# A nanobody against a putative Zn ribbon-like protein from Streptomyces

A tryptophan is the most distinctive residue of this site. It sits in a loop of the target, a putative RNA-binding Zn ribbon-like protein from Streptomyces, beside two helical stretches whose exposed side chains are largely hydrophobic. The binder was a nanobody, a single antibody domain that meets its target mainly through three loops, CDR1, CDR2 and CDR3. The sequence shown for the target may be one domain of a longer protein.

Target sequence: MLINHDTRCALDAVVDLVNTAPDGEEPDRLPDVAALSDFVSRNAISDVGALGKRELAAVLATRSRFVEVFAATDTPSAAELLNAMVAAAGTTPQLTDHDGYDWHVHYFAPGASIADHLAADGGMALAFLLVAGERERLRRCEAPDCRRAFVDLSRNRSRRYCDSRTCGNRLHVAAYRARRREAGGLGSGDGLQRQGPQVQPSDA

Starting nanobody: DVQLQASGGGSVQAGGSLRLSCVASQNLNTFLLLGWYRQVPGSQRERVALIFFQLTKYAGSVEGRFTISRDNAKNSIYLQMNNLKPEDSAVYYCRAWGSDSYWGQGTQVTVSS

Predicted complex (target, then binder):
């Protein structure tokens, strides 16, 4: 699936925001204003105003709405969530010159808060996915110990893991070790892992 | 099973005004895009006006003369058409869509010189 740079950046910020929410044993990764400041910096969000407790609370509310969009089971339900979120933000996303081919999101929000910017830009980016019939690309990682949200931008909607280089690799290493335990049956020797996956399984 | 019922077309002299209405059978917020299109016989249906969230966009030929709006309480989409010209004569269709697209049945607008 091909999408423009601004839409991809907005989707990355939404995914990052969703993944700060507590999930099972995972703690809330936006517990305070310092964490919010780190979030703004790592997503390269410019022209933000002062960050305080009111702004944090508004970002957390926006986060909850995006979590619901990822969980939505049909497009009308997701559309209601997105419409409510963008209306509450009070900002106006801008459509660009490729009406018949691609939608472009432009961030023009003088005086808007960081929460309003996230809701407008993220909401518009998600709406483009829904209009394209691509709601099923909003997924959670299938690795056993990872429930991270991601957007599957693969050509055949075949991506199962949030990061194939980490979560996908951890599954391959775990499957290799399980086959070795089955084949070996011994309690000593290779049951110890002295280094990470990059050093290889024992050369057995 | 979404139904869109368009109305408000008619005949008017150049320079006149008409207001088109389109009533949806369900909450407009279940759609992401709302719009009006028009078609003259033998031509492709062309986009006239569009609502995406709070953003509106118009074809260059109607900008400044036409206004699209919505009323969520009435599940209705409107097109206010001012300073009408003979070249605005067409069948006008409302459209509402998310992943699936739904069209009204059309309403004829005829502008005489």

Both chains are numbered sequentially as shown, so the nanobody numbers follow no antibody scheme. The tryptophan is target Trp103. In the starting model, binder Leu33 and Leu50 rested against it. Binder Leu32 lay among target Ala79, Ala127, Leu130 and Val131, while Phe53 sat between the helices and Leu55 met Pro93 and Leu95 in a loop. At the CDR1 edge, Asn29 and Phe31 made backbone hydrogen bonds to the target.

All structures and outcomes here were computed, not measured, and real binding may differ.

## 1. Candidate 1: Leu55Tyr with Ser99Gly

Under Leu55Tyr and Ser99Gly, binding to the target was predicted to be essentially unaffected, so the parent sequence stayed as it was. In CDR2, Leu55 had touched target Pro93 and Leu95. Tyr55 kept both, added Thr92, and made a side-chain hydrogen bond to the backbone of Pro93. In CDR3, Gly99 kept only a faint contact with Thr75, where Ser99 had also grazed Leu130, Val131 and Gly133. Elsewhere, binder Trp97 gained Leu130 and Thr30 lost Glu80. These gains and losses may simply have offset one another.

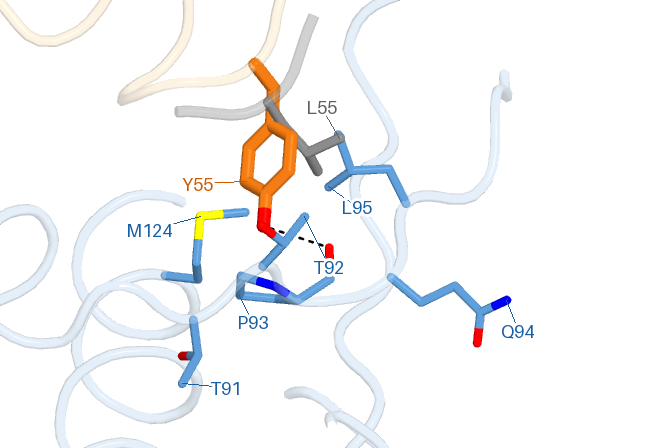
Close-up of Leu55Tyr, with the old side chain gray, the new one orange and target residues Thr91, Thr92, Pro93, Gln94, Leu95 and Met124 blue. Throughout, dashed lines are the polar contacts of just the one model drawn; the text goes by what most predictions agree on, which may be fewer bonds.

## 2. Candidate 2: Gln54Asn with Ser99Phe

The model flagged Gln54Asn and Ser99Phe as probably much looser than the parent sequence, which was kept. Gln54 in CDR2 had made light contact with target Val86, Ala87, Gly90, Thr91 and Thr92. Ser99 in CDR3 had lightly met Thr75, Leu130, Val131 and Gly133. The model could not place the new side chains reliably, so there were no new contacts to compare. Phenylalanine is far larger than serine and may have been hard to accommodate, but the pair does not show which mutation did the damage.

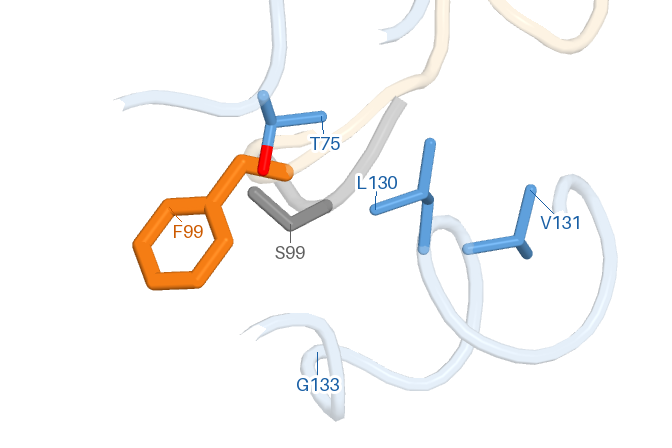
Close-up of Ser99Phe, laid onto the earlier design's pose, with target residues Thr75, Leu130, Val131 and Gly133.

## 3. Candidate 3: Leu55Tyr with Gly98Arg

When Leu55Tyr and Gly98Arg were introduced into the parent sequence, predicted binding to the target improved, and this candidate became the new parent. Tyr55 kept Pro93 and Leu95 and now also reached target Trp103, Val105 and Met124. In CDR3, Gly98 had only grazed the target. Arg98 lay against Thr75 and Pro76, and its backbone hydrogen-bonded with that of Val131. Binder Arg47 also formed a salt bridge with target Asp102. The larger side chains probably helped by covering more of the surface, though the two mutations arrived together and cannot be credited separately.

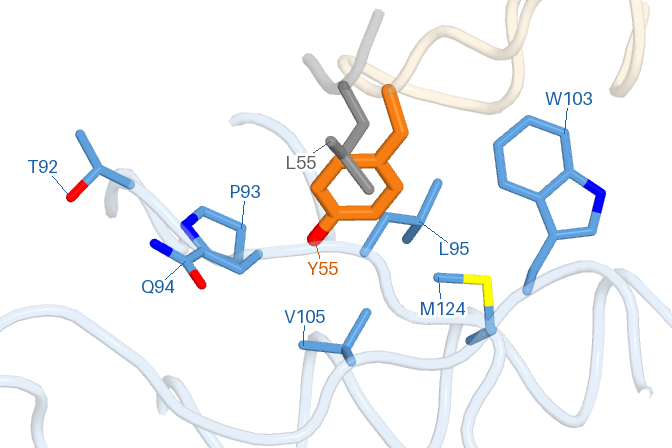
Close-up of Leu55Tyr, with target residues Thr92, Pro93, Gln94, Leu95, Trp103, Val105 and Met124.

## 4. Candidate 4: Ser99Gly

Under Ser99Gly alone, binding to the target was predicted to be far worse, and the parent sequence was retained. Ser99 had made only light contacts with target Thr75, Leu130, Val131 and Gly133, and the model gave no dependable position for Gly99. Losing such faint contacts does not explain so large a drop. The same mutation had also appeared in candidate 1, where it was paired with Leu55Tyr in a different background and the predicted outcome hardly moved.

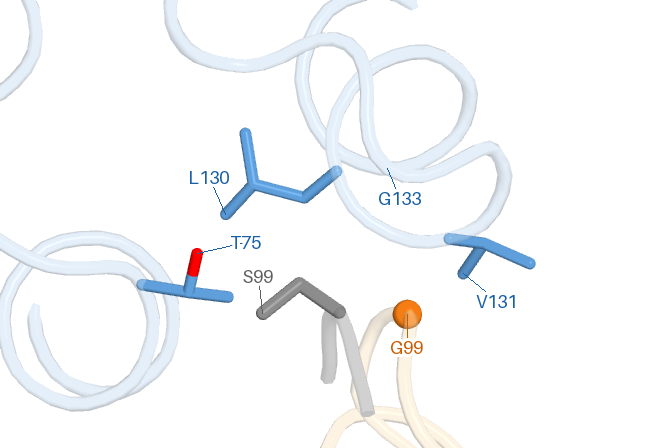
Close-up of Ser99Gly, with target residues Thr75, Leu130, Val131 and Gly133.

## 5. Candidate 5: Tyr55His

Tyr55His was flagged as probably much looser than the parent sequence, which remained in place. Tyr55 had spanned a mostly hydrophobic patch in the target's loops and one helix: Pro93, Leu95, Trp103, Val105 and Met124. His55 could not be placed with confidence. Histidine is also aromatic, but it is smaller and more polar than tyrosine, which probably suited it less well to this patch.

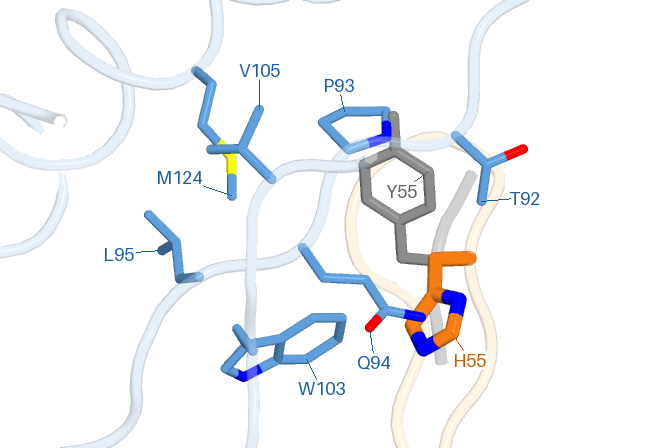
Close-up of Tyr55His, with target residues Thr92, Pro93, Gln94, Leu95, Trp103, Val105 and Met124.

## 6. Candidate 6: Leu32Phe with Thr56Asn

When Leu32Phe and Thr56Asn were introduced into the parent sequence, predicted binding to the target declined, so neither was carried forward. In CDR1, Phe32 kept Leu32's contacts with target Ala79, Ala127, Leu130 and Val131 and added Leu82. In CDR2, Thr56 had only brushed Leu95 and Trp103, and Asn56 held no lasting contact. Other contacts disappeared: Leu33 with Val131, Phe52 with Ala127, and the salt bridge between Arg47 and Asp102. The bulkier ring may have disturbed its neighbors, but the pairing leaves that open.

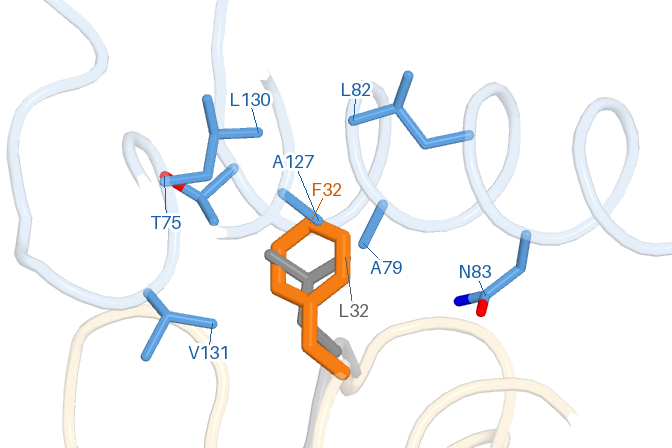
Close-up of Leu32Phe, with target residues Thr75, Ala79, Leu82, Asn83, Ala127, Leu130 and Val131.

## 7. Candidate 7: Trp97Gln

Under Trp97Gln, binding to the target was predicted to be better, and the mutation entered the parent sequence. Trp97, in CDR3, had rested against target Val131, and the smaller, polar Gln97 still did. The other recorded changes were losses: Tyr55 no longer touched Trp103, and Arg98 lost its backbone hydrogen bond with Val131. The contacts therefore do not explain the gain. They show only that a large aromatic side chain was not needed to keep Val131 in contact.

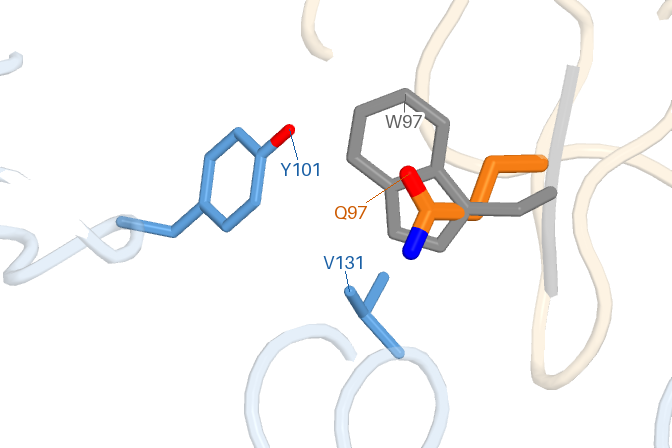
Close-up of Trp97Gln, with target residues Tyr101 and Val131.

## 8. Candidate 8: Leu32Ser

Leu32Ser was flagged as probably much looser than the parent sequence, which did not change. Leu32 sat in CDR1 against target Ala79, Ala127, Leu130 and Val131, a hydrophobic surface shared by the two helical stretches. Ser32 had no reliable modeled position. Serine is small and polar, so it probably could not replace the hydrophobic contact that leucine had supplied.

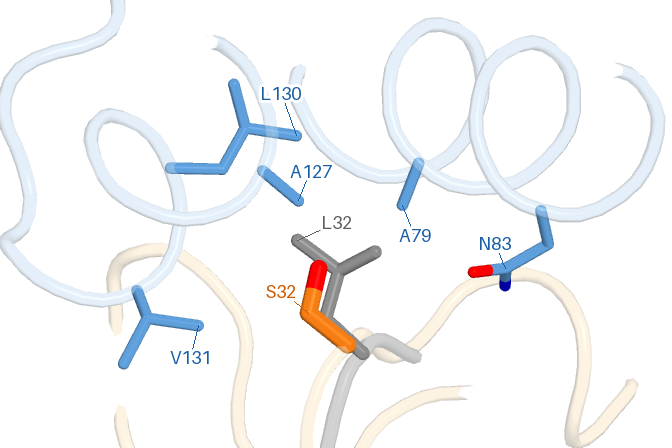
Close-up of Leu32Ser, with target residues Ala79, Asn83, Ala127, Leu130 and Val131.

## 9. Candidate 9: Leu32His

When Leu32His was introduced into the parent sequence, predicted binding to the target declined sharply, and the parent was kept. The same four hydrophobic target residues, Ala79, Ala127, Leu130 and Val131, had surrounded Leu32. Again the model offered no trustworthy placement for the replacement. Histidine is larger than serine but still polar, which suggests that polarity, and not just lost size, was a poor match here.

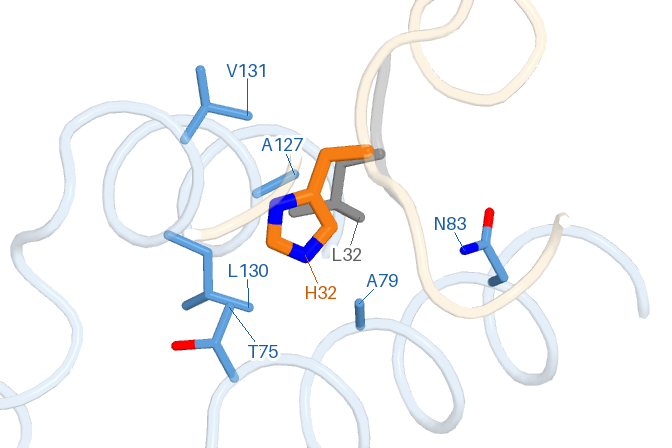
Close-up of Leu32His, laid onto the earlier design's pose, with target residues Thr75, Ala79, Asn83, Ala127, Leu130 and Val131.

## 10. Candidate 10: Phe31Asp

Under Phe31Asp, binding to the target was predicted to be far worse, and the parent sequence stood. Phe31, in CDR1, had made a backbone hydrogen bond to target Asn83, with no side-chain contact recorded. Asp31 could not be positioned reliably. The known contact did not depend directly on the phenylalanine ring, so it offers only a partial account. Exchanging an uncharged aromatic for a charged side chain may have been unfavorable at this edge.

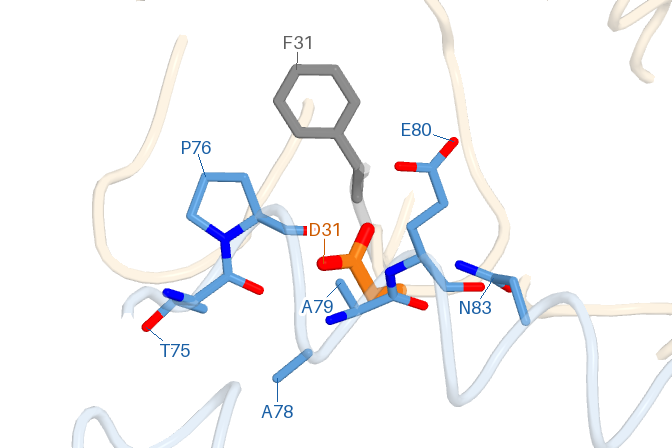
Close-up of Phe31Asp, laid onto the earlier design's pose, with target residues Thr75, Pro76, Ala78, Ala79, Glu80 and Asn83.

## 11. Candidate 11: Leu32Phe with Ser99Asn

Leu32Phe and Ser99Asn were flagged together as probably looser than the parent sequence, so both were set aside. Phe32 again held target Ala79, Ala127, Leu130 and Val131 and gained Leu82. Asn99 made a firmer contact with Thr75 than Ser99 had, while binder Phe53 lost Gly123. The contacts gained did not bring a better prediction, and that one loss hardly explains the decline. Nor can it be assigned to either mutation.

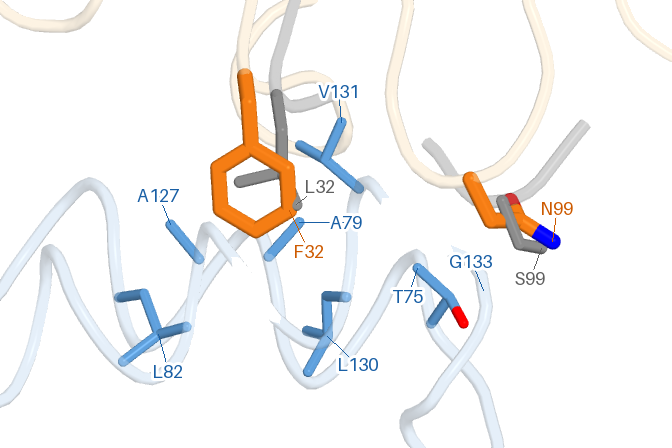
Close-up of Leu32Phe and Ser99Asn, with target residues Thr75, Ala79, Leu82, Ala127, Leu130, Val131 and Gly133.

## 12. Candidate 12: Phe53His

When Phe53His was introduced into the parent sequence, predicted binding to the target fell steeply, and the mutation was not kept. Phe53, in CDR2, had been among the most connected residues of the interface, touching target Leu82, Asn83, Val86, Gly123, Met124 and Ala127. His53 had no dependable placement. Its more polar ring was probably a poor substitute in a largely hydrophobic site between helices.

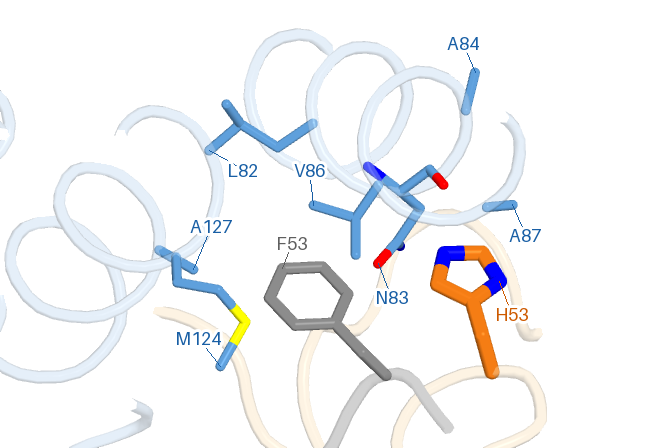
Close-up of Phe53His, with target residues Leu82, Asn83, Ala84, Val86, Ala87, Met124 and Ala127.

## 13. Candidate 13: Arg98Leu

Under Arg98Leu, binding to the target was predicted to be far worse, and Arg98 stayed in the parent sequence. Here the new side chain could be placed. Leu98, in CDR3, kept target Thr75 and Pro76 and even added Ala79, so the contacts do not account for the drop. The mutation did remove a positive charge, which may have mattered in a way the contacts do not reveal.

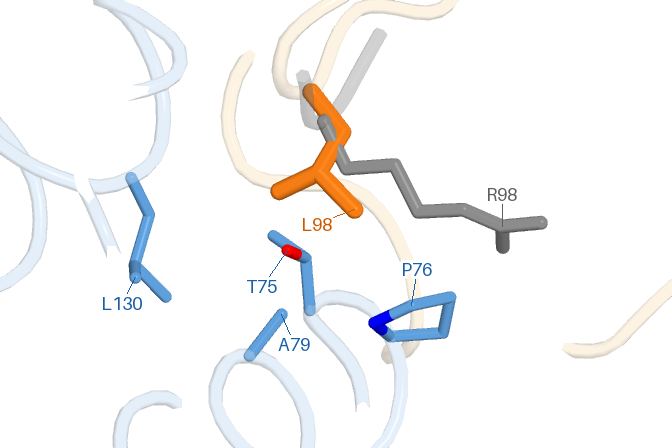
Close-up of Arg98Leu, with target residues Thr75, Pro76, Ala79 and Leu130.

## 14. Candidate 14: Ser99Gly

Ser99Gly, now tested beside Gln97, was flagged as probably tighter than the parent sequence, and it became part of the new parent. Gly99 formed a backbone-to-backbone hydrogen bond with target Leu130, where Ser99 had made only faint contacts. Binder Leu32 also gained Leu82, Tyr55 a hydrogen bond to Thr91, and Lys57 a contact with Trp103. Candidate 4 had carried the same mutation in a background that differed only by Trp97. The smaller Gln97 may have left the loop room to settle differently.

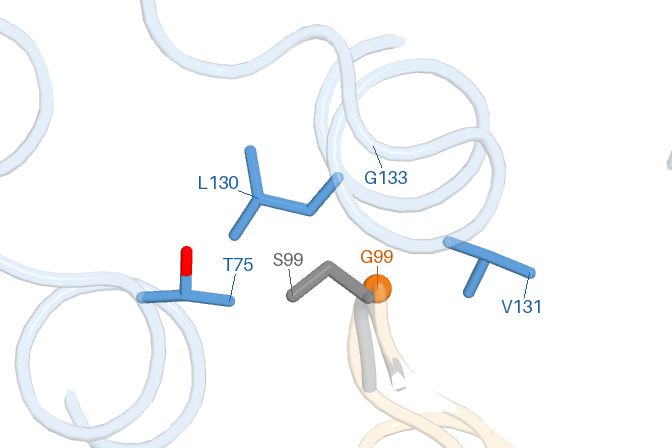
Close-up of Ser99Gly, with target residues Thr75, Leu130, Val131 and Gly133.

## 15. Candidate 15: Gln54Val

When Gln54Val was introduced into the parent sequence, predicted binding to the target held steady, and the parent was left unchanged. Gln54, in CDR2, had made only light contact with target Val86 and Thr91, and Val54 made none that lasted. Tyr55 also lost its hydrogen bond to Thr91. Since the prediction barely moved, these interactions probably contributed little.

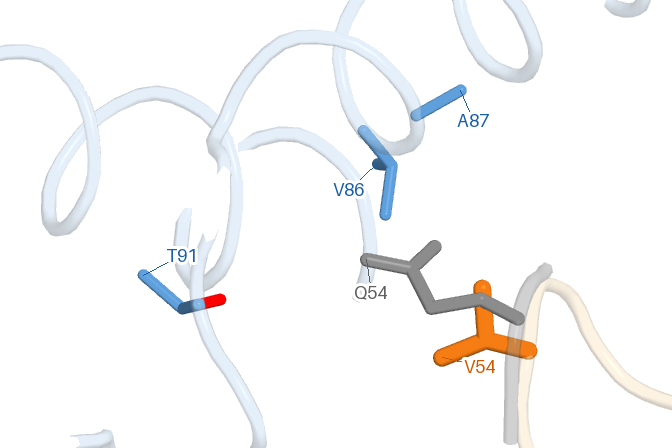
Close-up of Gln54Val, with target residues Val86, Ala87 and Thr91.

## 16. Candidate 16: Phe31Arg with Phe53Pro

Under Phe31Arg and Phe53Pro, binding to the target was predicted to be far worse, and neither mutation was kept. Phe31 had supplied the backbone hydrogen bond to target Asn83, and Phe53 had filled the space around Leu82, Asn83, Val86, Gly123, Met124 and Ala127. Neither replacement could be placed reliably. Proline is smaller than phenylalanine and probably left much of that surface uncovered, but the share belonging to each mutation is unknown.

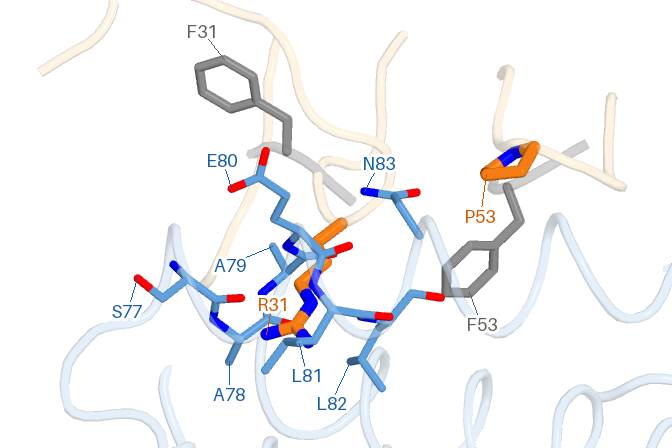
Close-up of Phe53Pro and Phe31Arg, laid onto the earlier design's pose, with target residues Ser77, Ala78, Ala79, Glu80, Leu81, Leu82 and Asn83.

## 17. Candidate 17: Phe53Leu with Ser101Ala

Phe53Leu and Ser101Ala were flagged together as probably tighter than the parent sequence, and the pair was carried forward. Leu53 kept target Leu82, Asn83, Val86, Met124 and Ala127, giving up only Gly123. Gln54 and Tyr55 both gained contact with Val86. Position 101, in CDR3, had no lasting target contact before or after. Leucine is smaller than phenylalanine but still hydrophobic, which probably let it serve the same site. The contribution of Ser101Ala was not isolated.

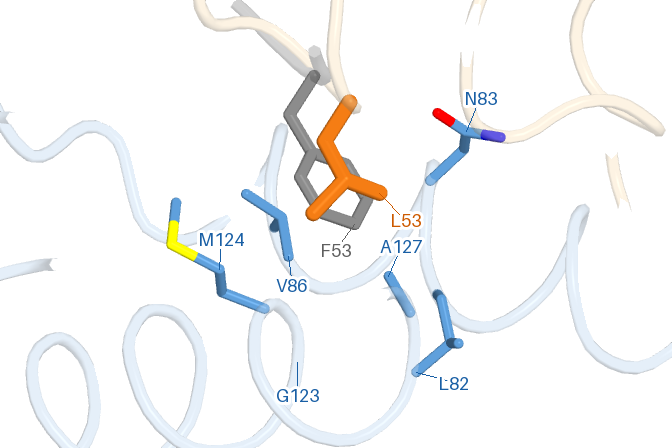
Close-up of Phe53Leu, with target residues Leu82, Asn83, Val86, Gly123, Met124 and Ala127.

## The final design

Candidate 17 was the overall best, with predicted binding far better than that of the starting nanobody. It carried Phe53Leu, Leu55Tyr, Trp97Gln, Gly98Arg, Ser99Gly and Ser101Ala.

Final nanobody: DVQLQASGGGSVQAGGSLRLSCVASQNLNTFLLLGWYRQVPGSQRERVALIFLQYTKYAGSVEGRFTISRDNAKNSIYLQMNNLKPEDSAVYYCRAQRGDAYWGQGTQVTVSS

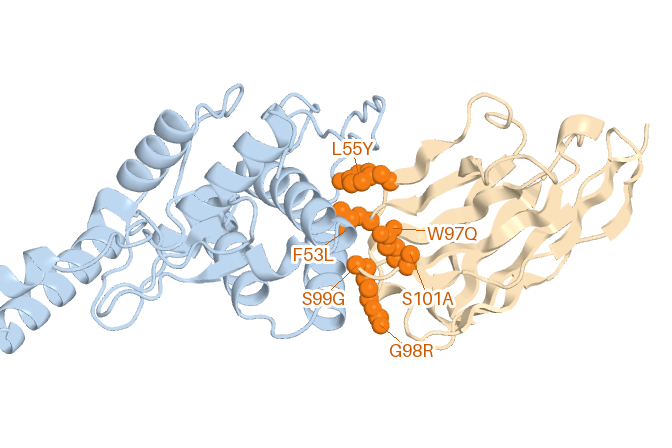
The whole final complex, with the target pale blue, the binder pale orange and the side chains that differ from the start shown as orange spheres.

## What this target wants from a binder

The predictions favor a hydrophobic center with a more polar CDR3 edge. Position 32 should keep leucine against target Ala79, Ala127, Leu130 and Val131. Serine and histidine were both predicted to be far worse, and phenylalanine appeared only in two weaker pairs. Position 53 also calls for a hydrophobic side chain between the helices. Leucine looks suitable, though it was tested alongside Ser101Ala, whereas histidine is best avoided, and proline fared badly in a pair.

At position 55, tyrosine is favored near Pro93 and Met124, and histidine is not. At 98, arginine is preferred to leucine, even though leucine kept the same contacts. Position 97 favored glutamine over tryptophan. Glycine at 99 was favorable beside Gln97 but not beside Trp97 in the otherwise identical background, so these neighbors are best chosen together.

Position 31 is best left as phenylalanine: aspartate was predicted to be far worse, and arginine failed in a pair. Position 54 seems more forgiving, since valine changed little. The wider lesson is that counting contacts is not enough. Some mutations kept or gained contacts and were still predicted to bind less well, and one improved the prediction while losing them.